User: The target is a type II toxin-antitoxin system HigB family toxin from Bacteroidota.

Target sequence: MNVIAYRSIREFYEKHPSTKQGLRTWYTILKSQVWKKPQDAVTTFGAKRVDILKNNRLCIDVKGNHIRVILSMHYEKNTAFIKWLGWHKDYDKLGNNVHTIHEIKRRK

Starting nanobody, numbered sequentially along the chain: QVQLQESGGGLVQPGGSLRLSCAASGTTFILYRLGWYRQAPGKERELVASIGLTGMIYYAESVEGRFTISRDNVKNTLYLQMNSLKPEDTAMYYCRDVYSNSWGQGTQVTVSS

Modelled complex:
Amino acid sequence: MNVIAYRSIREFYEKHPSTKQGLRTWYTILKSQVWKKPQDAVTTFGAKRVDILKNNRLCIDVKGNHIRVILSMHYEKNTAFIKWLGWHKDYDKLGNNVHTIHEIKRRK
Amino acid sequence: QVQLQESGGGLVQPGGSLRLSCAASGTTFILYRLGWYRQAPGKERELVASIGLTGMIYYAESVEGRFTISRDNVKNTLYLQMNSLKPEDTAMYYCRDVYSNSWGQGTQVTVSS
């Protein structure tokens, strides 16, 4: 899987060092995957840790860290875009914004 | 447009149980996230529980451990098992398709001795 952008993951665990191992492990698993459909994400991470969203998006619960990651999936190019990353409690507050949110921006 | 119809409400004593059902129908639909909401008189409607297509679940703190949300994707039916009911659970309970913002008409739950 081509994953865009790792910087978002790194910035989060640099602020929250206890999440580093979990996020890096999760990212390594994701990078090794070839997904053709949303069900393949369920096979990889388990049904209770994957939320299938509109607009070819997924939410994945990072085991052991209370972190959720929103991905925008481009299956034909085997590419995943990180659109949002944050705490479980903050995800629950997004509501319908989960389908459209884009909080991951390059700083400069 | 999905159509939602709740059932299973009623009058129970404190400590009792009820099982709510919500039947979904429509020509074509993917029910990405389904939720139970409740509204007591004079209060705002609040989220009780929601469940995603593959089983990712949220519970309000006030009901966690007592209520169990589930769904049957073959039957397109959402369930809420409510155990250890309290008078504070008295409300109209609504089924919602969260991402289409479609609501059922509600089913009354009354917990009273």

Advisor: All structures and binding outcomes here are computed predictions for each mutant, not measurements.

User: The binder's Y99, in CDR3, rests against the target's L53, V98 and H99. What is the expected binding outcome of Y99R?

Advisor: Probably diminished binding, so the starting design remains the baseline. The mutant has no reliable pose. A long, positively charged side chain may be unwelcome on this partly hydrophobic patch, with the target's K54 nearby.

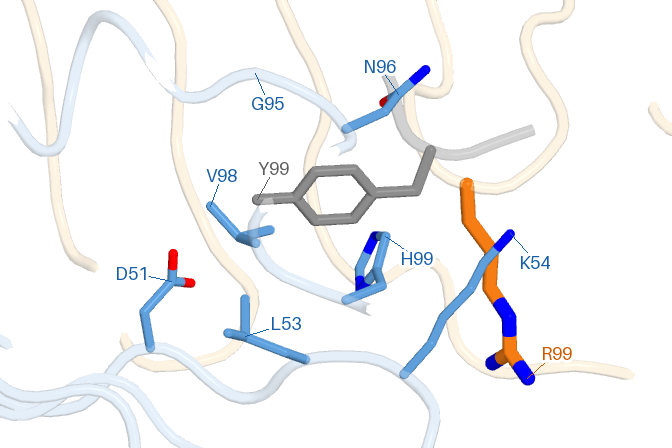
Y99R overlaid on the baseline pose near the target's L53, V98 and H99, with the old side chain gray, the new one orange and target residues blue. Dashes in these pictures mark polar contacts in a single prediction; the discussion ignores those that don't recur across predictions.

User: In CDR2, the binder's T54 sits against the target's V42, A47 and I52 and hydrogen-bonds to the backbone of A47 and V50. Is T54D something I'd regret ordering?

Advisor: Probably; predicted binding gets worse, and the binder's placement becomes uncertain. Aspartate would put a charge among hydrophobic side chains, and it lacks threonine's hydroxyl for donating a hydrogen bond.

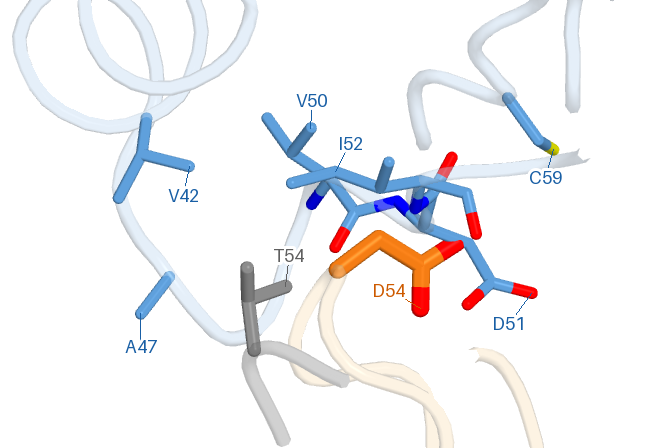
T54D overlaid on the baseline pose, with the target's V42, A47, V50 and I52.

User: The binder's G52, also in CDR2, only grazes the target's D51. Is the G52L mutant worse at binding than the baseline?

Advisor: Yes, it is predicted to be worse, with no dependable pose. Glycine may be what lets this loop lie close to the target's strand, leaving little room for leucine.

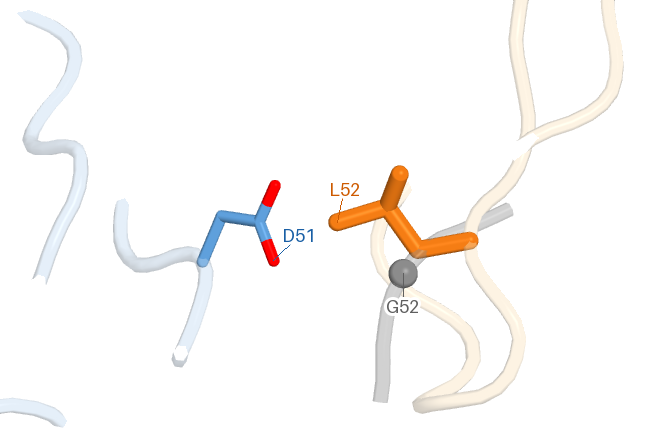
G52L beside the target's D51.

User: Another CDR2 glycine, G55, makes faint contact with the target's A47 and K48. If you tried G55L, what would you anticipate for binding?

Advisor: Essentially no change in the prediction, so the baseline stays. Leucine settles against the target's A47. The binder's Y32 also reaches the target's H99, while its M56 and Y99 gain backbone hydrogen bonds to A47 and N96, respectively. There seems to be room here, but filling it brings no net benefit.

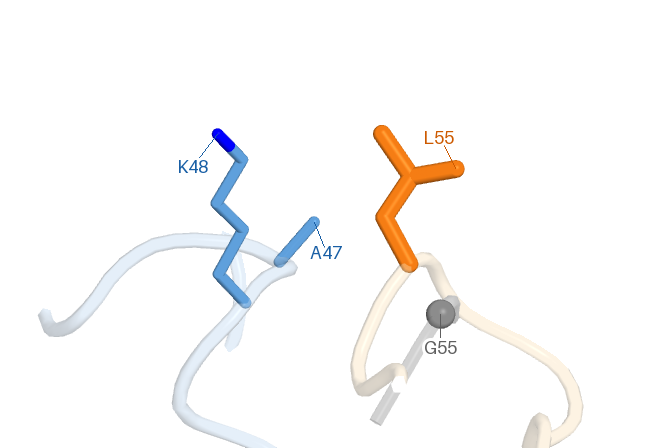
G55L with the target's A47 and K48.

User: The binder's R33, in CDR1, forms a salt bridge with the target's D51. Would R33E be a stronger or a weaker candidate?

Advisor: Weaker, the prediction suggests, and no convincing complex emerges. Reversing the charge removes the salt bridge and would set one carboxylate against another, which likely explains the decline.

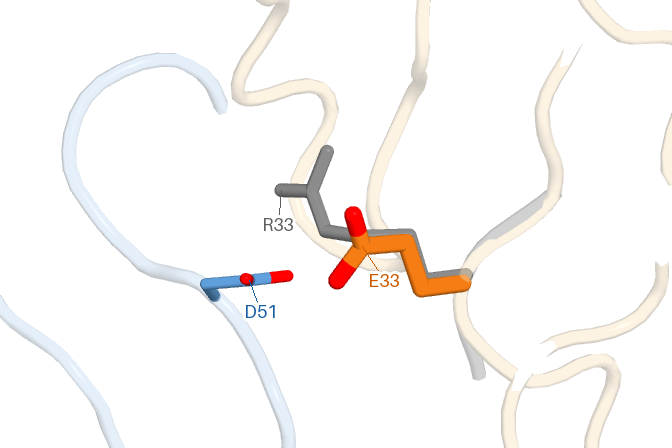
R33E overlaid on the baseline pose beside the target's D51.

User: The binder's I57, in CDR2, just brushes the target's R68. What is the expected outcome of I57T?

Advisor: Probably improved binding, and this mutant becomes the baseline. T57 makes a backbone hydrogen bond to the target's R68. The binder's R33 gains a salt bridge with the target's D92, although it also comes near the positive R68, and the binder's framework residue L47 now leans on D92. Since the new bond involves backbone, threonine may help indirectly, by letting the binder seat itself better.

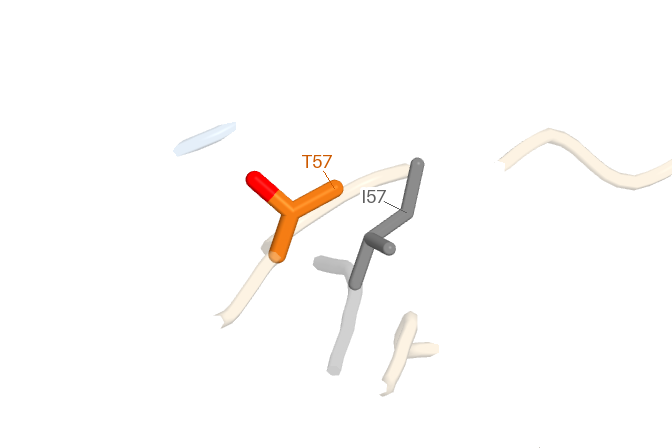
Close-up of I57T, with no target residue near enough to be drawn.

User: In CDR3, the binder's V98 lightly touches the target's D92 and G95. Would I regret ordering V98D?

Advisor: Not really; predicted binding is about the same, and the change is not kept. D98 lies against the target's G95 and hydrogen-bonds to the N96 backbone. The binder's L53 gains contacts with the target's D51 and I52, and its Y99 trades packing on the target's L53 for a hydrogen bond to K54. However, the binder's S50 loses a hydrogen bond to D92, and its Y58 leaves K89. The gains and losses appear to cancel.

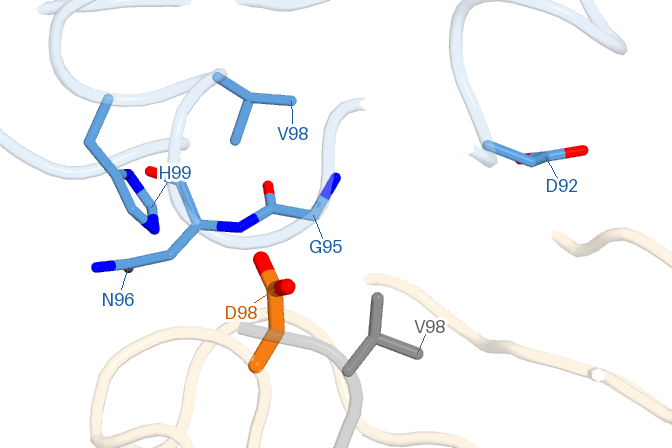
V98D with the target's D92, G95 and N96.

User: The binder's L53, in CDR2, now has only glancing contact with the target's D51 and I52. Does L53Y bind worse than the baseline?

Advisor: Yes, according to the prediction, and its pose is unreliable. Leucine's slight contacts don't explain this, though a rigid ring may fit the loop poorly.

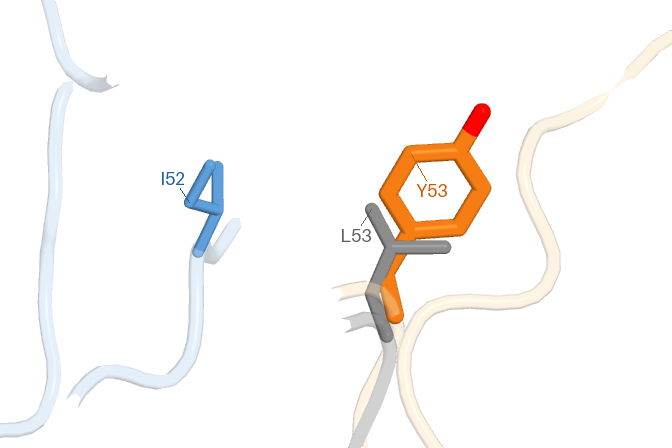
L53Y next to the target's I52.

User: Back at the binder's G52, which skims the target's D51, what would you anticipate from G52Q?

Advisor: A large predicted decline, with no trustworthy pose. Polar glutamine and hydrophobic leucine both do badly here, which suggests a need for glycine's small size or backbone flexibility.

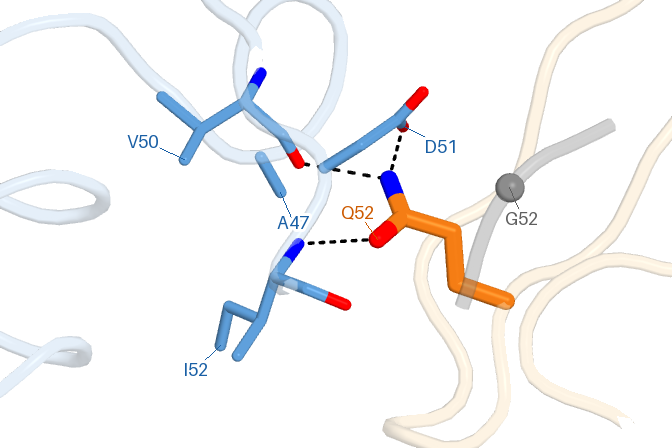
G52Q with the target's A47, V50, D51 and I52.

User: The binder's T54 still hydrogen-bonds to the target's A47 and V50 backbone and nestles against A47 and I52. Would T54I make a stronger or a weaker candidate?

Advisor: Weaker, as modelled, and the binder has no well-defined placement. Isoleucine keeps threonine's branched shape but is larger and has no hydroxyl. Together with T54D, this points to a site that needs a small, neutral hydrogen-bond donor.

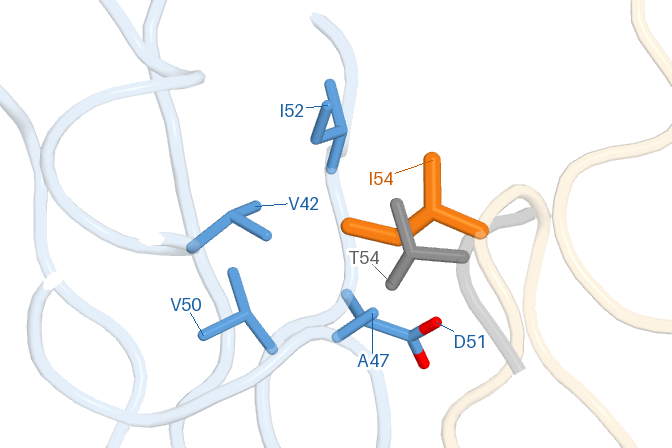
T54I among the target's V42, A47, V50 and I52.

User: What is the expected outcome of G55R, replacing the binder glycine that sits at the edge of the target's A47 and K48?

Advisor: Probably diminished binding. Arginine hardly reaches A47, and other contacts disappear: the binder's R33 and S50 let go of the target's D92, and its Y58 comes off K89. Leucine was tolerated on the earlier baseline, so the trouble may be positive charge near the target's K48 more than bulk alone.

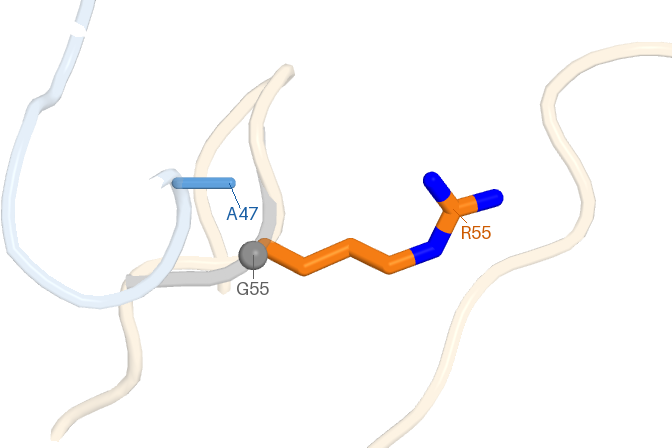
G55R beside the target's A47.

User: The binder's Y32, in CDR1, lies across the target's I52, L53 and K54. Is Y32Q an order I'd regret?

Advisor: Probably; binding is predicted to worsen, and no clear pose is found. Glutamine presumably cannot stand in for tyrosine's broad, hydroxyl-tipped ring, though this mutant doesn't show which feature matters.

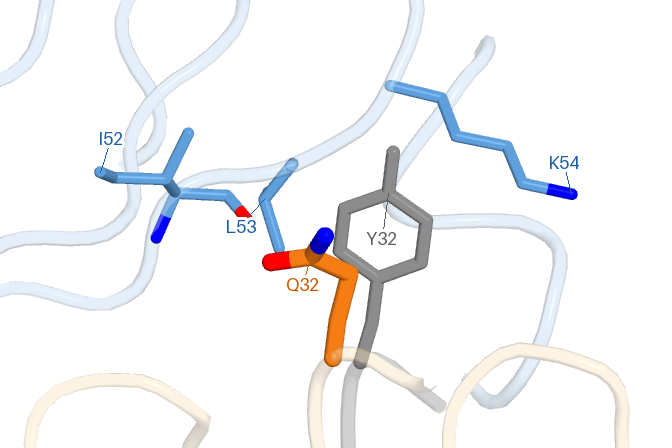
Y32Q with the target's I52, L53 and K54.

User: Take the binder's L53 again, in light contact with the target's D51 and I52. Is L53K worse than the baseline?

Advisor: Yes, predicted binding is worse. Lysine only grazes the target's D51 and forms no salt bridge with it. As with G55R, the binder's R33 and S50 lose D92, and its Y58 loses K89. Replacing leucine may shift how the binder sits, disturbing contacts some distance away.

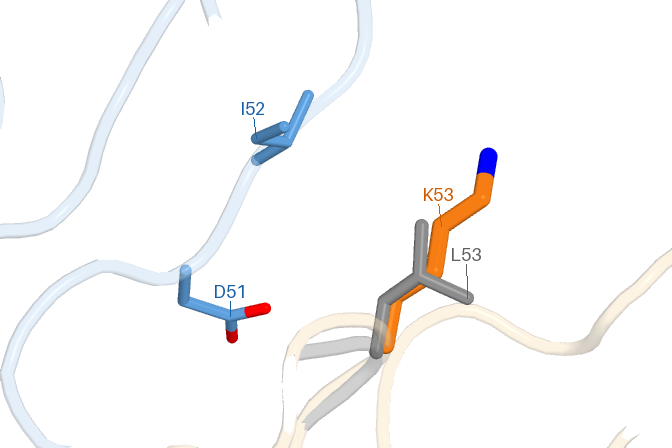
L53K near the target's D51 and I52.

User: And if you tried L53F at that same binder position, just touching the target's D51 and I52?

Advisor: I'd anticipate a decline, and the modelled pose is uncertain. Keeping the position hydrophobic is apparently not enough. Tyrosine, lysine and phenylalanine all trail leucine, perhaps because its compact shape suits the loop, but its sparse target contacts leave the cause open.

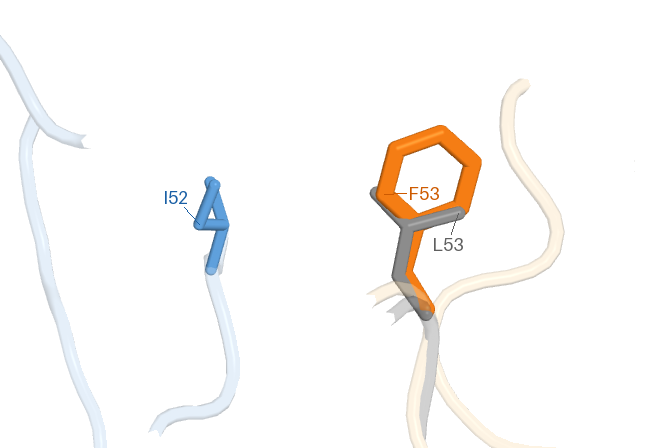
L53F next to the target's I52.

User: In the baseline, the binder's Y99 presses against the target's L53, G95, V98 and H99 and hydrogen-bonds to Y91. Would Y99Q be a stronger or a weaker candidate?

Advisor: Much stronger, by the prediction, and it becomes the baseline alongside I57T. Q99 makes only faint contact with the target's K54, N96 and H99, while the binder's V98 now rests on the target's G95. The contacts alone don't account for so large a gain. A smaller, neutral side chain may let CDR3 settle without tyrosine's bulk or arginine's length and charge.

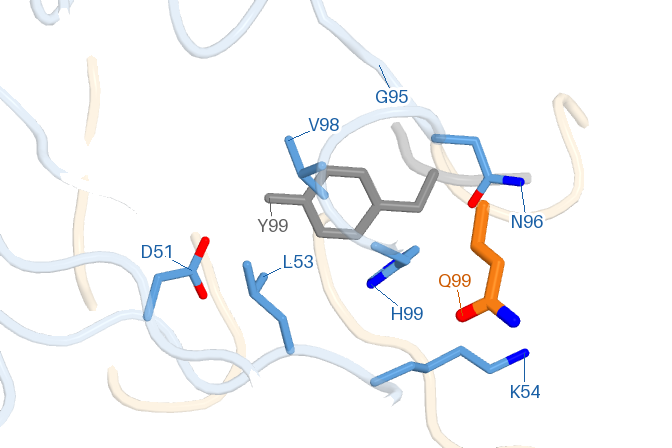
Y99Q with the target's K54, G95, N96 and H99.

User: The binder's Y58, in CDR2, lies along the target's H88, K89 and D92. What is the expected outcome of Y58L?

Advisor: Probably greatly diminished binding. Of those residues, leucine keeps only D92. The binder's R33 loses the target's Y91 and its salt bridge with D92, and the binder's S50 loses its bond to D92. New backbone hydrogen bonds from the binder's V98 and Q99 to the target's N96 don't compensate. Tyrosine likely braces the binder against this helix, supporting the polar contacts nearby.

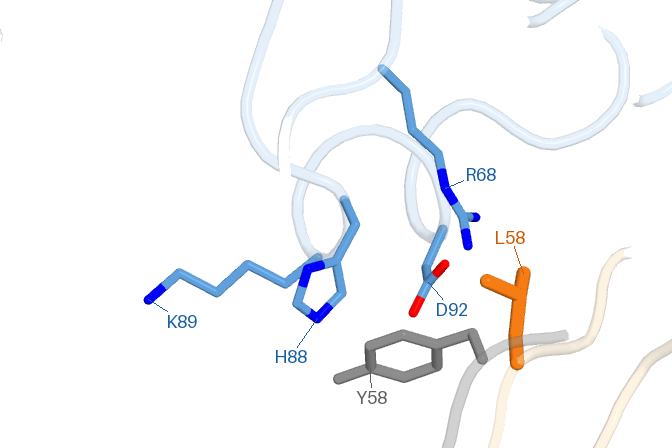
Y58L with the target's H88, K89 and D92.

User: The binder's Y32 still covers the target's I52, L53 and K54. Would I regret ordering Y32F?

Advisor: Probably; predicted binding gets far worse. Phenylalanine covers the same target residues, so the contacts don't explain the drop. The missing hydroxyl is the only chemical difference, and it may help position the loop or suit a partly exposed site. With Y32Q, this suggests that both ring and hydroxyl matter.

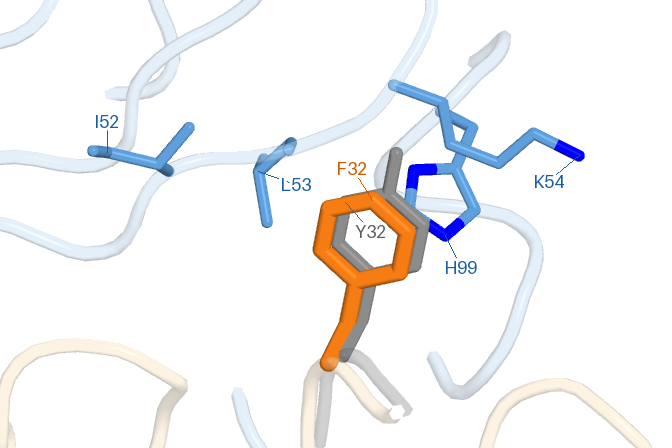
Y32F against the target's I52, L53 and K54.

User: The binder's R33 now forms salt bridges with the target's D51 and D92, rests on Y91 and lies near R68. Is R33D worse than the baseline?

Advisor: Yes, far worse in the prediction, with no credible pose. Aspartate would place a negative charge between the target's aspartates. Any attraction to R68 seems unable to offset that, in keeping with R33E.

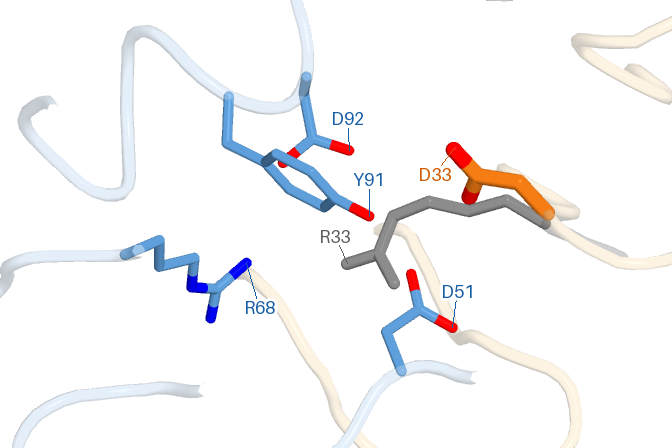
R33D overlaid on the baseline pose, with the target's D51, R68, Y91 and D92.

User: What would you anticipate from R33I, replacing that same arginine between the target's D51 and D92?

Advisor: A large predicted decline, again without a reliable pose. Isoleucine brings no charge repulsion, so the problem at this position is probably the loss of arginine itself, with its reach and its salt bridges.

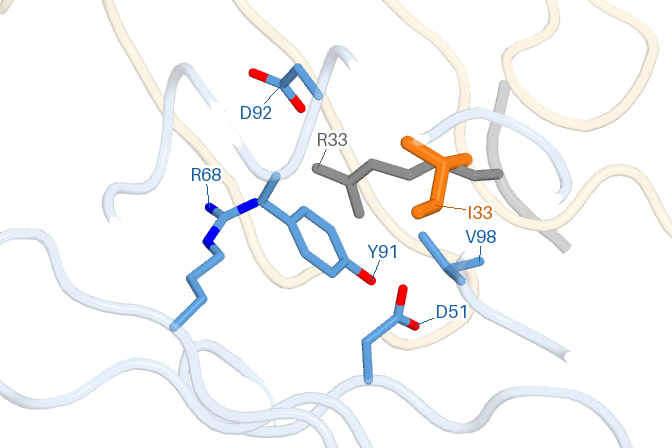
R33I with the target's D51, R68, Y91 and D92.

User: Which design comes out best overall?

Advisor: The one carrying I57T and Y99Q. It is predicted to bind far better than the starting design, with moderate confidence in the modelled interface.

Final sequence: QVQLQESGGGLVQPGGSLRLSCAASGTTFILYRLGWYRQAPGKERELVASIGLTGMTYYAESVEGRFTISRDNVKNTLYLQMNSLKPEDTAMYYCRDVQSNSWGQGTQVTVSS

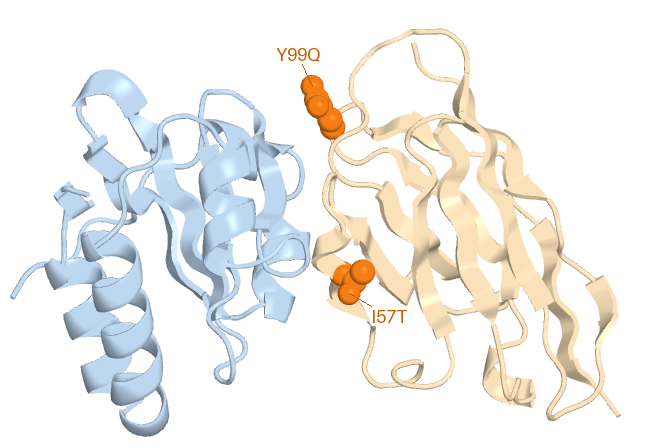
The final complex, with the target pale blue, the binder pale orange and the I57T and Y99Q side chains as orange spheres.

User: What does this target want from a binder?

Advisor: The predictions favor arginine at binder position 33, pairing with the target's D51 and D92. They favor tyrosine at 32, hydroxyl included, over the target's I52 to K54, and tyrosine at 58 along its H88, K89 and D92. Position 54 is best served by threonine, small and able to hydrogen-bond to the target's A47 and V50 backbone. The binder's L47 and S50 also meet D92, and its M56 packs broadly around the target's V50, D51, R68 and Y91, although no mutant tests those positions.

Lightly contacting binder residues matter too. The predictions prefer glycine at 52, leucine at 53, threonine at 57 and neutral glutamine at 99, while leucine at 55 and aspartate at 98 are merely tolerated. They argue against acidic or hydrophobic replacements at 33, aspartate or isoleucine at 54, added bulk at 52, aromatic rings at 53, and positive charge at 53, 55 or 99.